# Tuning an antibody Fv against archaeal elongation factor 1-beta

A threonine near the C-terminus of archaeal elongation factor 1-beta, set between an arginine and an isoleucine, lay within reach of all three heavy-chain loops of the antibody Fv studied here. The site around it consisted mostly of strands, with hydrophobic side chains bordered by charged ones.

Target sequence: MATVGVIIQVVPGSPDADFDKISEECSKLIKAFAETERVDVKLEPMAFGLKAIKLLFLMEEEKGDLEPLEEQLKKVEGVQNAETIDVRRTIG

Starting Fv: VH: EVQLVESGGGLVQPGGSLRLSCAASGFGAEFEVMHWVRQAPGKGLEWVASILVNFETTYYADSVKGRFTISADTSKNTAYLQMNSLRAEDTAVYYCARSEDGYGGYFHYWGQGTLVTVSS VL: DIQMTQSPSSLSASVGDRVTITCRASQSISNYLAWYQQKPGKAPKLLIYSASTLQSGVPSRFSGSRSGTDFTLTISSLQPEDFATYYCQQAYSKSLTFGQGTKVEIK

Predicted complex (target, then binder):
């Protein structure tokens, strides 16, 4: 069973969104789901003043499907979309 | 272009300590995996330790657990191996190695190696 | 730990010969196996990963295959530069392990 690296992209619904609050709430949900203490956060500009929030974390492969996590993240206040954009095998 | 250069090898007495460095030509990947692999004189290859650089998650061979610590400094693009409580059987050429993204258990790139001799 | 058992430990062959080296895993490792070549005084070089995928820049005379827990490295026509020691390595577990190596000598 491998450790996988996961990138989830969260798109806020407004340029006026509180990116720090969204990032903190999404990170808490990811830490609980993946049983990890670390989530790296990157803000990336998009068109029209919007920013994407990229959330990077490690997960054990046997934790299974990420779709339940994506649905939890979509329910965070201010989130328009949440989508897994990359899963990479790291070690094991 | 991936380049790995080890340094810090030398002669050390049993029970001593030594720190190896591996200068990389850049930690560009989000899930960068670096490794140490050793080879005793006239012997085969032995994996020692691995690190997911940005997350600082570490893995060790049983033969070195509790004595060796792998670490990384992303600001210097350098991985380290702190070797404590050295024994004669730790005498080897130590290579650092790097995996391609998505293939983190394979050793795609290797440094030239640095010799560690543990002897009275 | 997953044990990787290589055979033979050494072999001698002539230029042009077909050479086969075998590696057996002590348990299923799927296709997570690599082959490395190491020449004296040099670092190892990755030849094959994922059991059968040739690394970029490696000559096509090298190939890898899998049958269950048995893995094979084949050199279809041995060249003088293929004098080396070859290692298999499993990448299935978080405790990575190598085979003991196979020394290939050219007669």
């Amino acid at each position: 069973m491998a450790t996988v690296g996961v990138i989830i992209q969260v798109v806020p619904g407004s340029p006026d969104a509180d990116f720090d609050k969204i990032s903190e709430e999404c990170s808490k949900l990811i830490k609980a789901f993946a049983e990890t203490e670390r989530v790296d956060v990157k803000l990336e500009p998009m068109a029209f003043g919007l920013k994407a929030i990229k959330l990077l974390f490690l997960m054990e492969e046997e934790k299974g499907d990420l779709e339940p996590l994506e649905e939890q993240l979509k329910k965070v206040e201010g989130v328009q979309n949440a989508e897994t954009i990359d899963v990479r095998r790291t070690i094991g | 272009e991936v380049q790995l250069v080890e340094s810090g090898g030398g002669l050390v007495q049993p029970g001593g300590s030594l720190r190896l460095s591996c200068a990389a030509s850049g930690f560009g990947a989000e899930f960068e995996v670096m490794h140490w692999v050793r080879q005793a004189p006239g012997k085969g290859l032995e994996w020692v330790a691995s690190i997911l650089v940005n997350f600082e998650t570490t893995y060790y061979a049983d033969s070195v657990k509790g004595r060796f610590t792998i670490s990384a400094d992303t600001s210097k693009n350098t991985a380290y191996l702190q070797m404590n409580s050295l024994r004669a059987e730790d005498t080897a050429v130590y290579y650092c190695a790097r995996s391609e993204d998505g293939y983190g258990g394979y050793f795609h790139y290797w440094g030239q190696g640095t010799l560690v001799t543990v002897s009275s | 730990d997953i044990q990787m058992t290589q055979s033979p430990s050494s072999l001698s062959a002539s230029v042009g010969d077909r050479v086969t080296i075998t590696c057996r895993a002590s348990q299923s490792i799927s296709n997570y196996l690599a082959w490395y070549q190491q020449k004296p005084g040099k670092a190892p070089k990755l030849l094959i990963y994922s059991a059968s995928t040739l690394q970029s820049g490696v000559p096509s005379r090298f190939s890898g295959s899998r049958s269950g827990t048995d893995f094979t490295l084949t050199i279809s026509s041995l060249q003088p530069e293929d004098f080396a020691t070859y290692y298999c390595q499993q990448a299935y577990s978080k405790s990575l392990t190598f085979g003991q190596g196979t020394k290939v000598e050219i007669k």

Every structure shown, and every gain, loss or neutral effect reported, was a computational estimate rather than a measurement. Binder residues are marked VH or VL and numbered sequentially along each chain, not by an antibody scheme.

In the starting model, VH F31 and F55 lay against target L56 and L58, while VH E30 and D101 formed salt bridges with target R88. The CDR-H3 glycines, VH G104 and G105, made backbone hydrogen bonds with that threonine, target T90. Each variant was built on the running best and compared with it.

## Variant 1

VH F31S/V33S/Y59K with VL Y32E gave much lower predicted affinity, and no reliable pose emerged. VH F31 had covered target G5, I7, L56, L58, R88 and T90, a surface far too broad for serine. VH V33 had rested on target T90, VH Y59 had hydrogen-bonded to target T3, and VL Y32 had lain against target R89. Stripping away so much packing probably explained the loss.

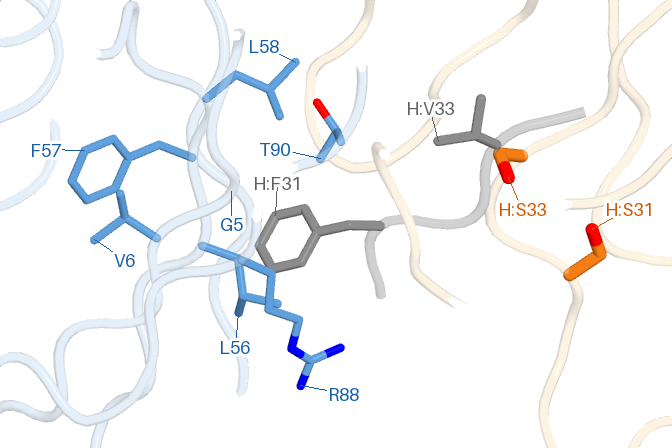
VH F31S/V33S laid onto the earlier pose near target L56, L58 and T90, with old side chains gray, new ones orange and target residues blue. Here and below, any dashes link polar atoms that lie close in one sampled model; the text follows the consensus of the predictions, so the two can differ.

## Variant 2

With VH G102S/G104Q, predicted affinity was lower. Serine, like the glycine before it, only grazed target R88 and R89. Glutamine lost the backbone hydrogen bond from VH G104 to target T90, and VH V33 slipped off that threonine. Glycine permits backbone shapes that other residues disfavor, which this loop may have needed.

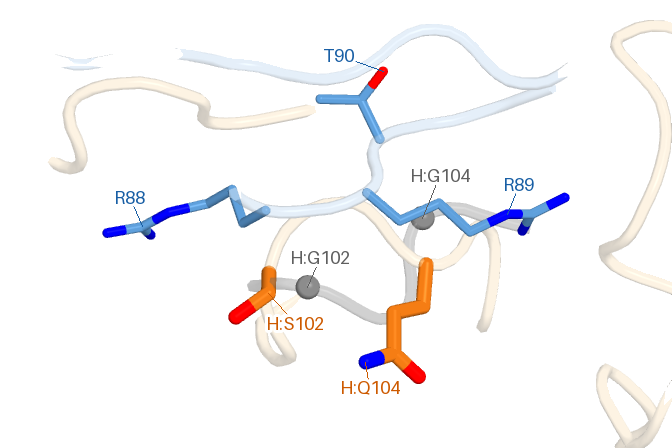
VH G102S/G104Q beside target R88, R89 and T90.

## Variant 3

VH T57K with VL S93T raised predicted affinity and became the running best. VH T57 had scarcely reached target L58, whereas lysine packed against it, as its long hydrocarbon stem allows. VL position 93 merely brushed target G92 with either residue. The lysine was therefore the likelier contributor, although it was not tested alone.

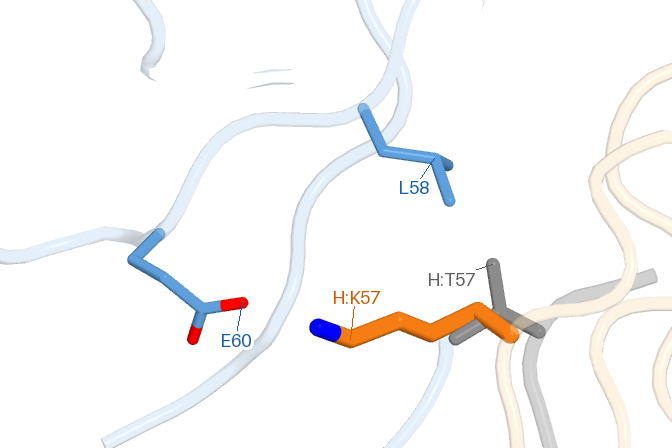
VH T57K near target L58 and E60.

## Variant 4

Predicted affinity for VH N54K/K57T/Y103D with VL T93S was far lower. This variant reversed both previous substitutions and gave up the packing of VH K57 on target L58. VH K54 made a backbone hydrogen bond to target R38, but VH E30 lost its salt bridge to target R88 and VH F31 left target V6. VH position 103 remained peripheral.

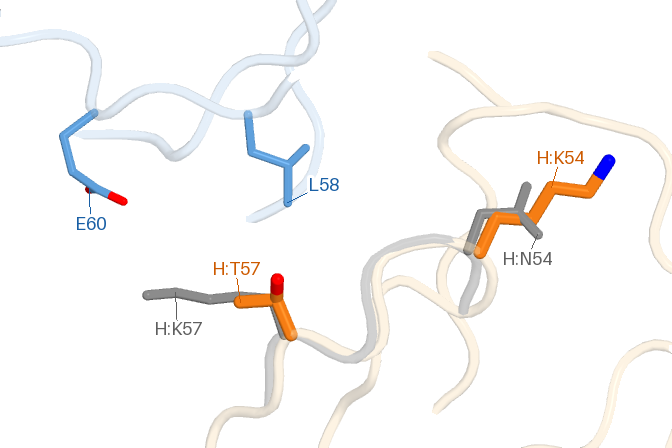
VH N54K/K57T with target L58 and E60.

## Variant 5

VH S50N with VL L96F lowered predicted affinity sharply, leaving the model unable to settle on a pose. VL L96 had packed against target I91, and VH S50 had sat just at its edge. Both replacements were larger, so they may have crowded the space that received this isoleucine.

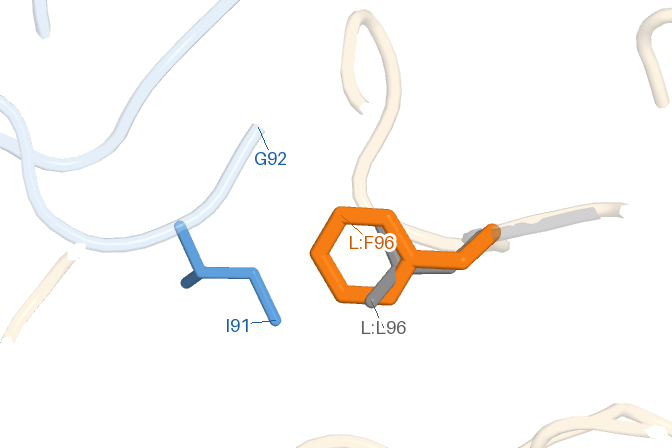
VL L96F laid onto the earlier pose beside target I91 and G92.

## Variant 6

VH N54H with VL T93Q left predicted affinity essentially unchanged and was not kept. In the running best, VH N54 only skimmed target R38 and D40; histidine formed a backbone hydrogen bond to that arginine. VL Q93 stayed marginal, while VL K94 gained packing on target G92. These added contacts brought no evident benefit.

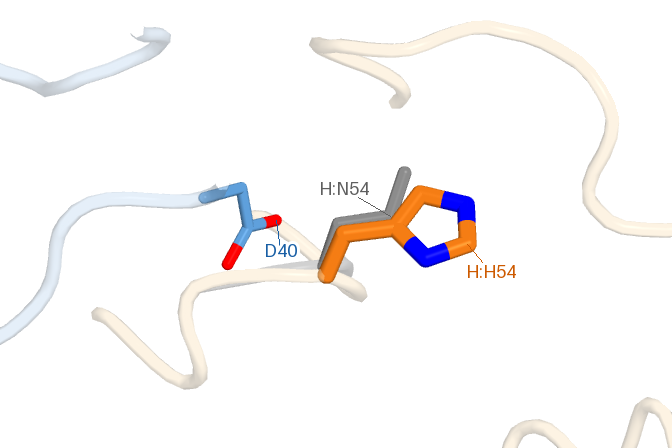
VH N54H near target D40.

## Variant 7

For VH L52I/Y59T/G104L with VL Y32M, predicted affinity was much lower, and the binding mode was uncertain. VH L52 had touched target L58 and T90, and isoleucine was a conservative replacement. The other substitutions were more drastic, removing the tyrosines against target I91 and R89 and a glycine bonded to target T90. They were plausible causes, but their effects could not be separated.

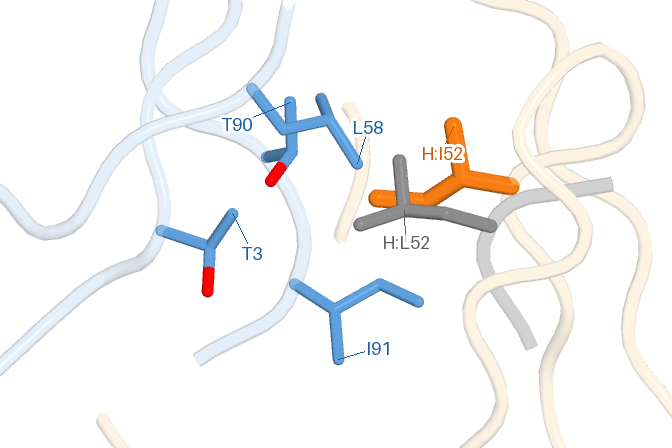
VH L52I among target T3, L58, T90 and I91.

## Variant 8

VH L52T/G104P/G105R with VL Y92W produced far lower predicted affinity and no trustworthy complex. Both glycines bonded to target T90 were replaced. Proline restricts the backbone and lacks an amide hydrogen, while arginine brought bulk and positive charge toward an already basic strand. Also altered were VH L52, which had packed on target L58, and VL Y92, which had a backbone hydrogen bond to target R89.

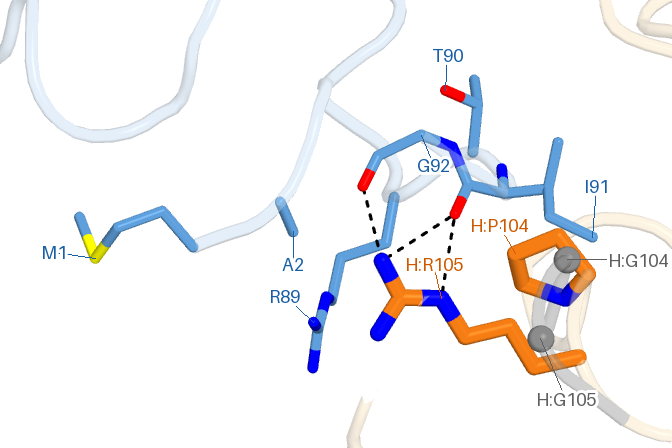
VH G104P/G105R near target R89, T90, I91 and G92.

## Variant 9

Predicted affinity fell steeply with VH F31T/D101Y/Y103H/G104Q, which could not be placed on the target with confidence. Threonine was too small to match the reach of VH F31, and tyrosine could not replace the salt bridge from VH D101 to target R88. VH Y103 had made little contact, but the glutamine at VH position 104 had already accompanied a loss in variant 2.

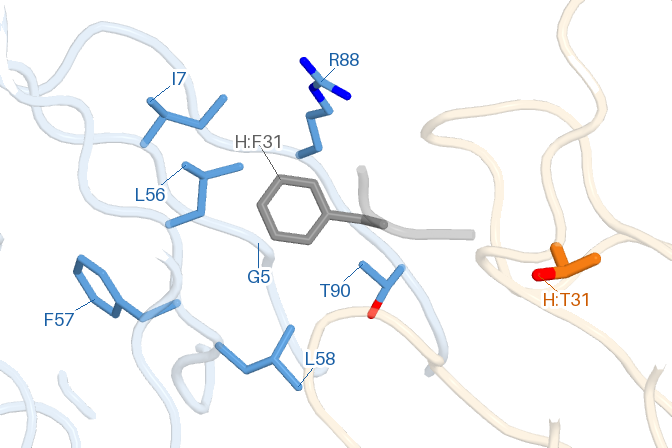
VH F31T laid onto the earlier pose near target G5, I7, L56, L58 and T90.

## Variant 10

VH G102V/G105A made predicted affinity much lower. Valine stayed on the fringe of target R89, and alanine packed on target I91 but lost the glycine's backbone hydrogen bond to target T90. Despite new contacts elsewhere with target I91 and G92, VH F31 and L52 came away from target T90, and the VH E30 salt bridge broke. Even small additions to CDR-H3 apparently shifted the wider interface.

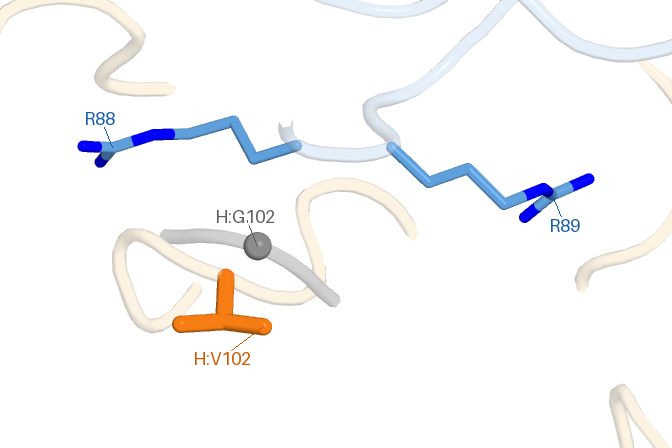
VH G102V beside target R88 and R89.

## Variant 11

VH L52M/F55L/G102N/G105K had far lower predicted affinity, and the Fv adopted a different pose. VH F55 had spanned target R38, D40 and L56 through L58; the leucine instead met target V11 and Q80. VH M52, N102 and K105 lay near target F48, M46 and A47. These new contacts reflected a displaced binder and said little about improving the original fit.

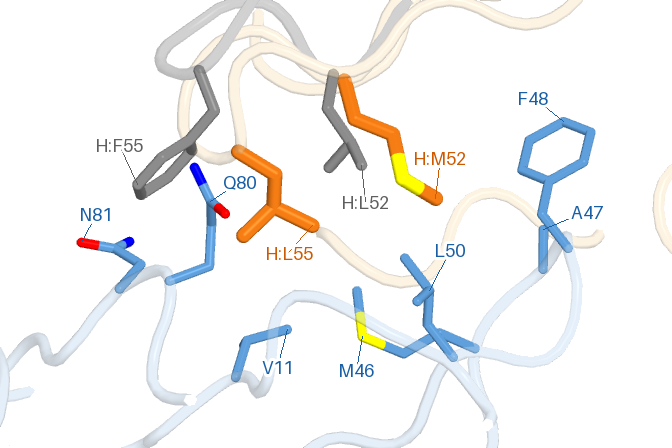
VH L52M/F55L, with the old binder laid onto the new pose near target V11, F48 and Q80.

## Variant 12

Combining VH D101W/G102N/Y103N with VL K94G led to much lower predicted affinity. Tryptophan still packed on target R88 but could not pair with its charge, and both asparagines stayed peripheral. Removing VL K94 cost a salt bridge to target E60 and a hydrogen bond to the target M1 backbone. VH E30, Y59 and G104 also lost polar contacts, which a new bond from VH K57 to target T3 evidently did not offset.

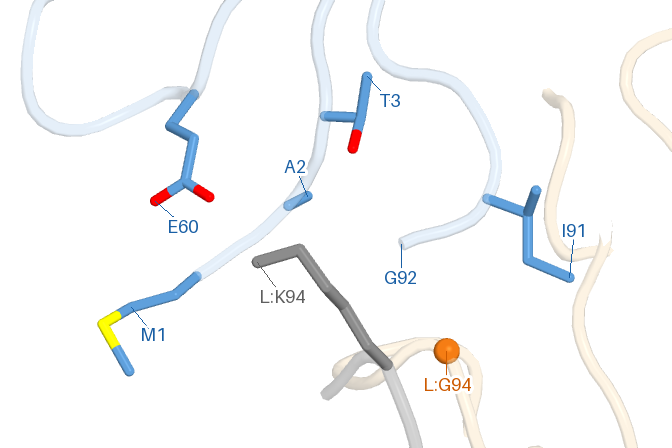
VL K94G near target M1, T3 and E60.

## Variant 13

Predicted affinity was higher for VH E30D/N54R/E56G/Y103K, which became the running best. The shorter acid at VH position 30 switched its salt bridge from target R88 to K42 and kept its packing on target L56. VH R54 made a backbone hydrogen bond to target R38, though it approached the like charge of target K42.

VH E56G surrendered a salt bridge to target R38, VH K103 barely reached the target, and the backbone bond of VH G104 moved from target T90 to R89. This mix of changes did not single out a cause.

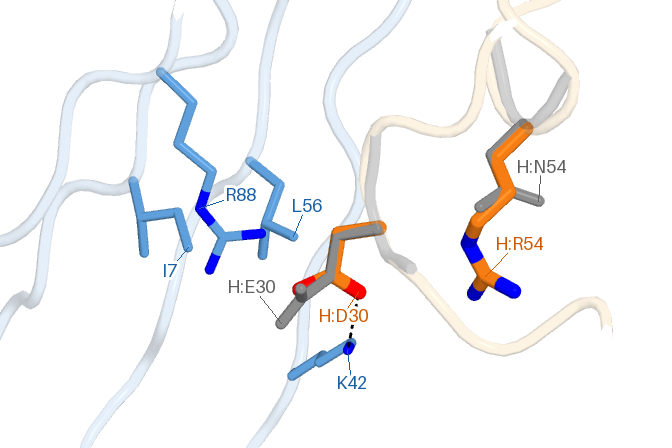
VH E30D/N54R near target K42, L56 and R88.

## Variant 14

VH L52I/D101E gave higher predicted affinity and was carried forward as the running best. Isoleucine retained the packing on target L58 and T90 and added target T3, perhaps because its branching fitted that space better. Glutamate preserved both the packing and the salt bridge at target R88. VH L52I had also appeared in variant 7, showing how a combination can obscure an acceptable substitution.

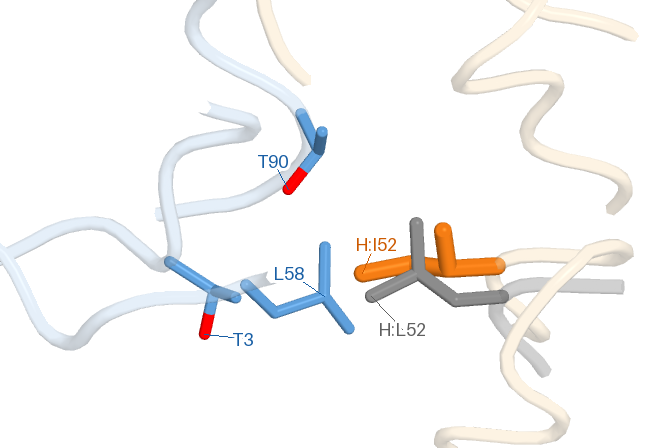
VH L52I against target T3, L58 and T90.

## Variant 15

With VH F31V/Y59G, predicted affinity was far lower. Valine touched target G5 and T90 but lost the ring's contacts with target V6, I7, L56, L58 and R88. Glycine abandoned the tyrosine's hydrogen bond to target T3 and its packing on target I91, and VL K94 and L96 lost packing too. Hydrophobic character without sufficient size seemed inadequate at VH position 31.

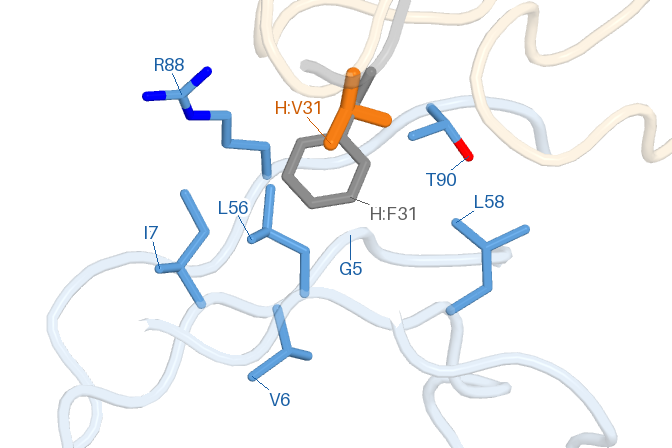
VH F31V near target G5, I7, L56, L58 and T90.

## Variant 16

VH R54Y/K57N/Y59I/G105Y brought a large drop in predicted affinity. Tyrosine at VH position 54 kept the backbone bond to target R38 but lost a salt bridge that the arginine made with target D40 in the running best. VH N57 still touched target L58, while VH I59 packed on target I91 without bonding to target T3. VH Y105 added packing on target T90 through G92, yet VL L96 left target I91, suggesting that the extra bulk disturbed its neighbors.

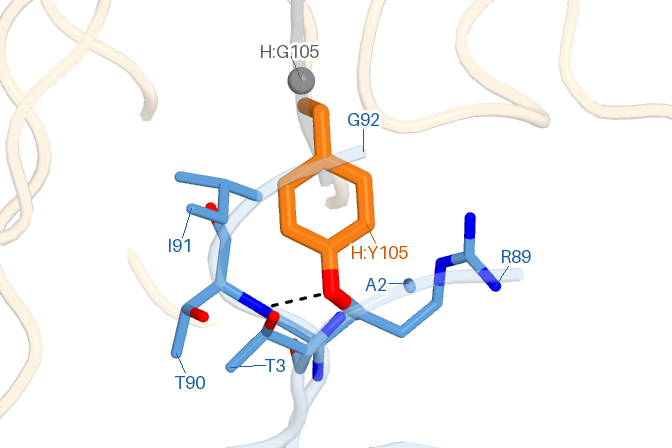
VH G105Y beside target T90, I91 and G92.

## Variant 17

Predicted affinity was much lower for VH D30S/V33A/S50F/F55N, and no dependable pose was found. The first two substitutions removed the acid paired with target K42 and shortened the side chain on target T90. VH S50F put a large ring near target I91, while VH F55N took one away from target L56 through L58. Crowding and lost packing may both have contributed.

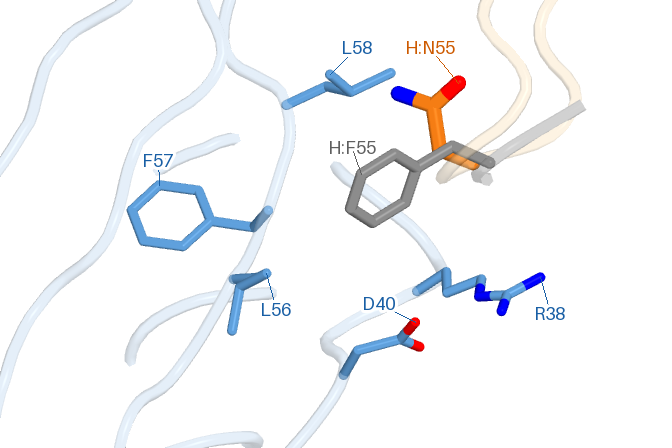
VH F55N laid onto the earlier pose near target R38, D40, L56, F57 and L58.

## Variant 18

VH K57D/Y59L left predicted affinity far lower. Aspartate still packed on target L58, but its reversed charge may have been unwelcome near target E60. Leucine kept contact with target I91 yet had no hydroxyl for target T3. VH I52 and VL K94 also lost target T3, and VL L96 lost target I91, although VH residues gained packing on target T90 and I91.

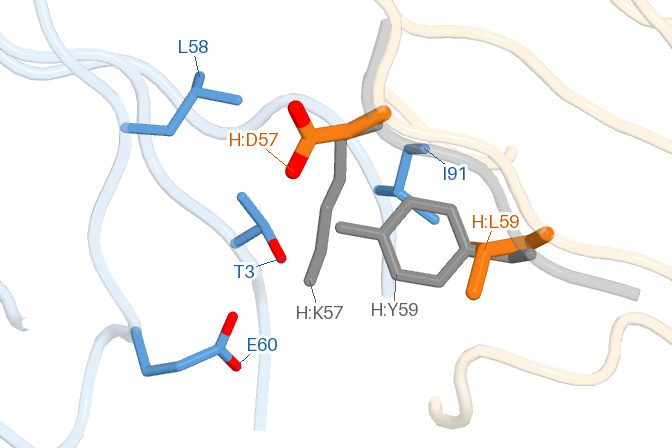
VH K57D/Y59L near target T3, L58, E60 and I91.

## The final design

Variant 14 was the best overall, with a confidently modelled interface and much higher predicted affinity than the start. It carried VH E30D/L52I/N54R/E56G/T57K/D101E/Y103K and VL S93T.

Final Fv: VH: EVQLVESGGGLVQPGGSLRLSCAASGFGADFEVMHWVRQAPGKGLEWVASIIVRFGKTYYADSVKGRFTISADTSKNTAYLQMNSLRAEDTAVYYCARSEEGKGGYFHYWGQGTLVTVSS VL: DIQMTQSPSSLSASVGDRVTITCRASQSISNYLAWYQQKPGKAPKLLIYSASTLQSGVPSRFSGSRSGTDFTLTISSLQPEDFATYYCQQAYTKSLTFGQGTKVEIK

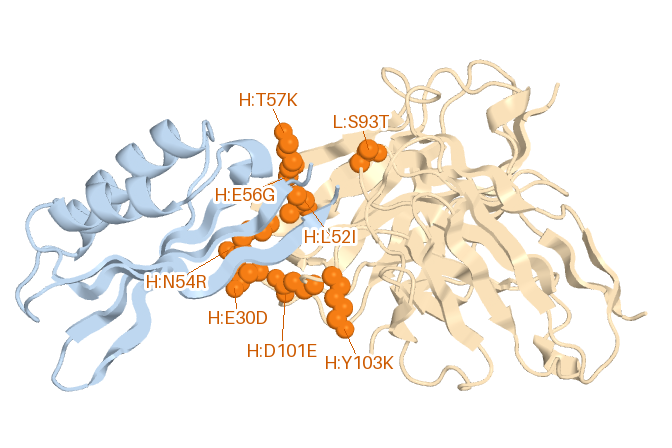
The final complex, with the target pale blue, the binder pale orange and side chains that differ from the start as orange spheres.

## What this target wants from a binder

Because substitutions were always tested together, preferences at single positions remain inferences. The predictions favored large aromatic side chains at VH 31 and 55 over target L56 and L58, supported by valine at VH 33 and isoleucine at VH 52 against target T90. They also favored tyrosine at VH 59, which both bonded to target T3 and packed on target I91, along with VL L96 on that isoleucine and VL Y32 on target R89.

Around this core, the favored charges were acids at VH 30 and 101 for target K42 and R88, arginine at VH 54 for target D40, and lysine at VL 94 for target E60. Lysine at VH 57 supplied further packing on target L58.

The predictions disfavored shrinking the aromatic side chains, removing the acid at VH 101, crowding target I91, and replacing the glycines at VH 102, 104 and 105, which probably let CDR-H3 lie close along the target's C-terminal strand.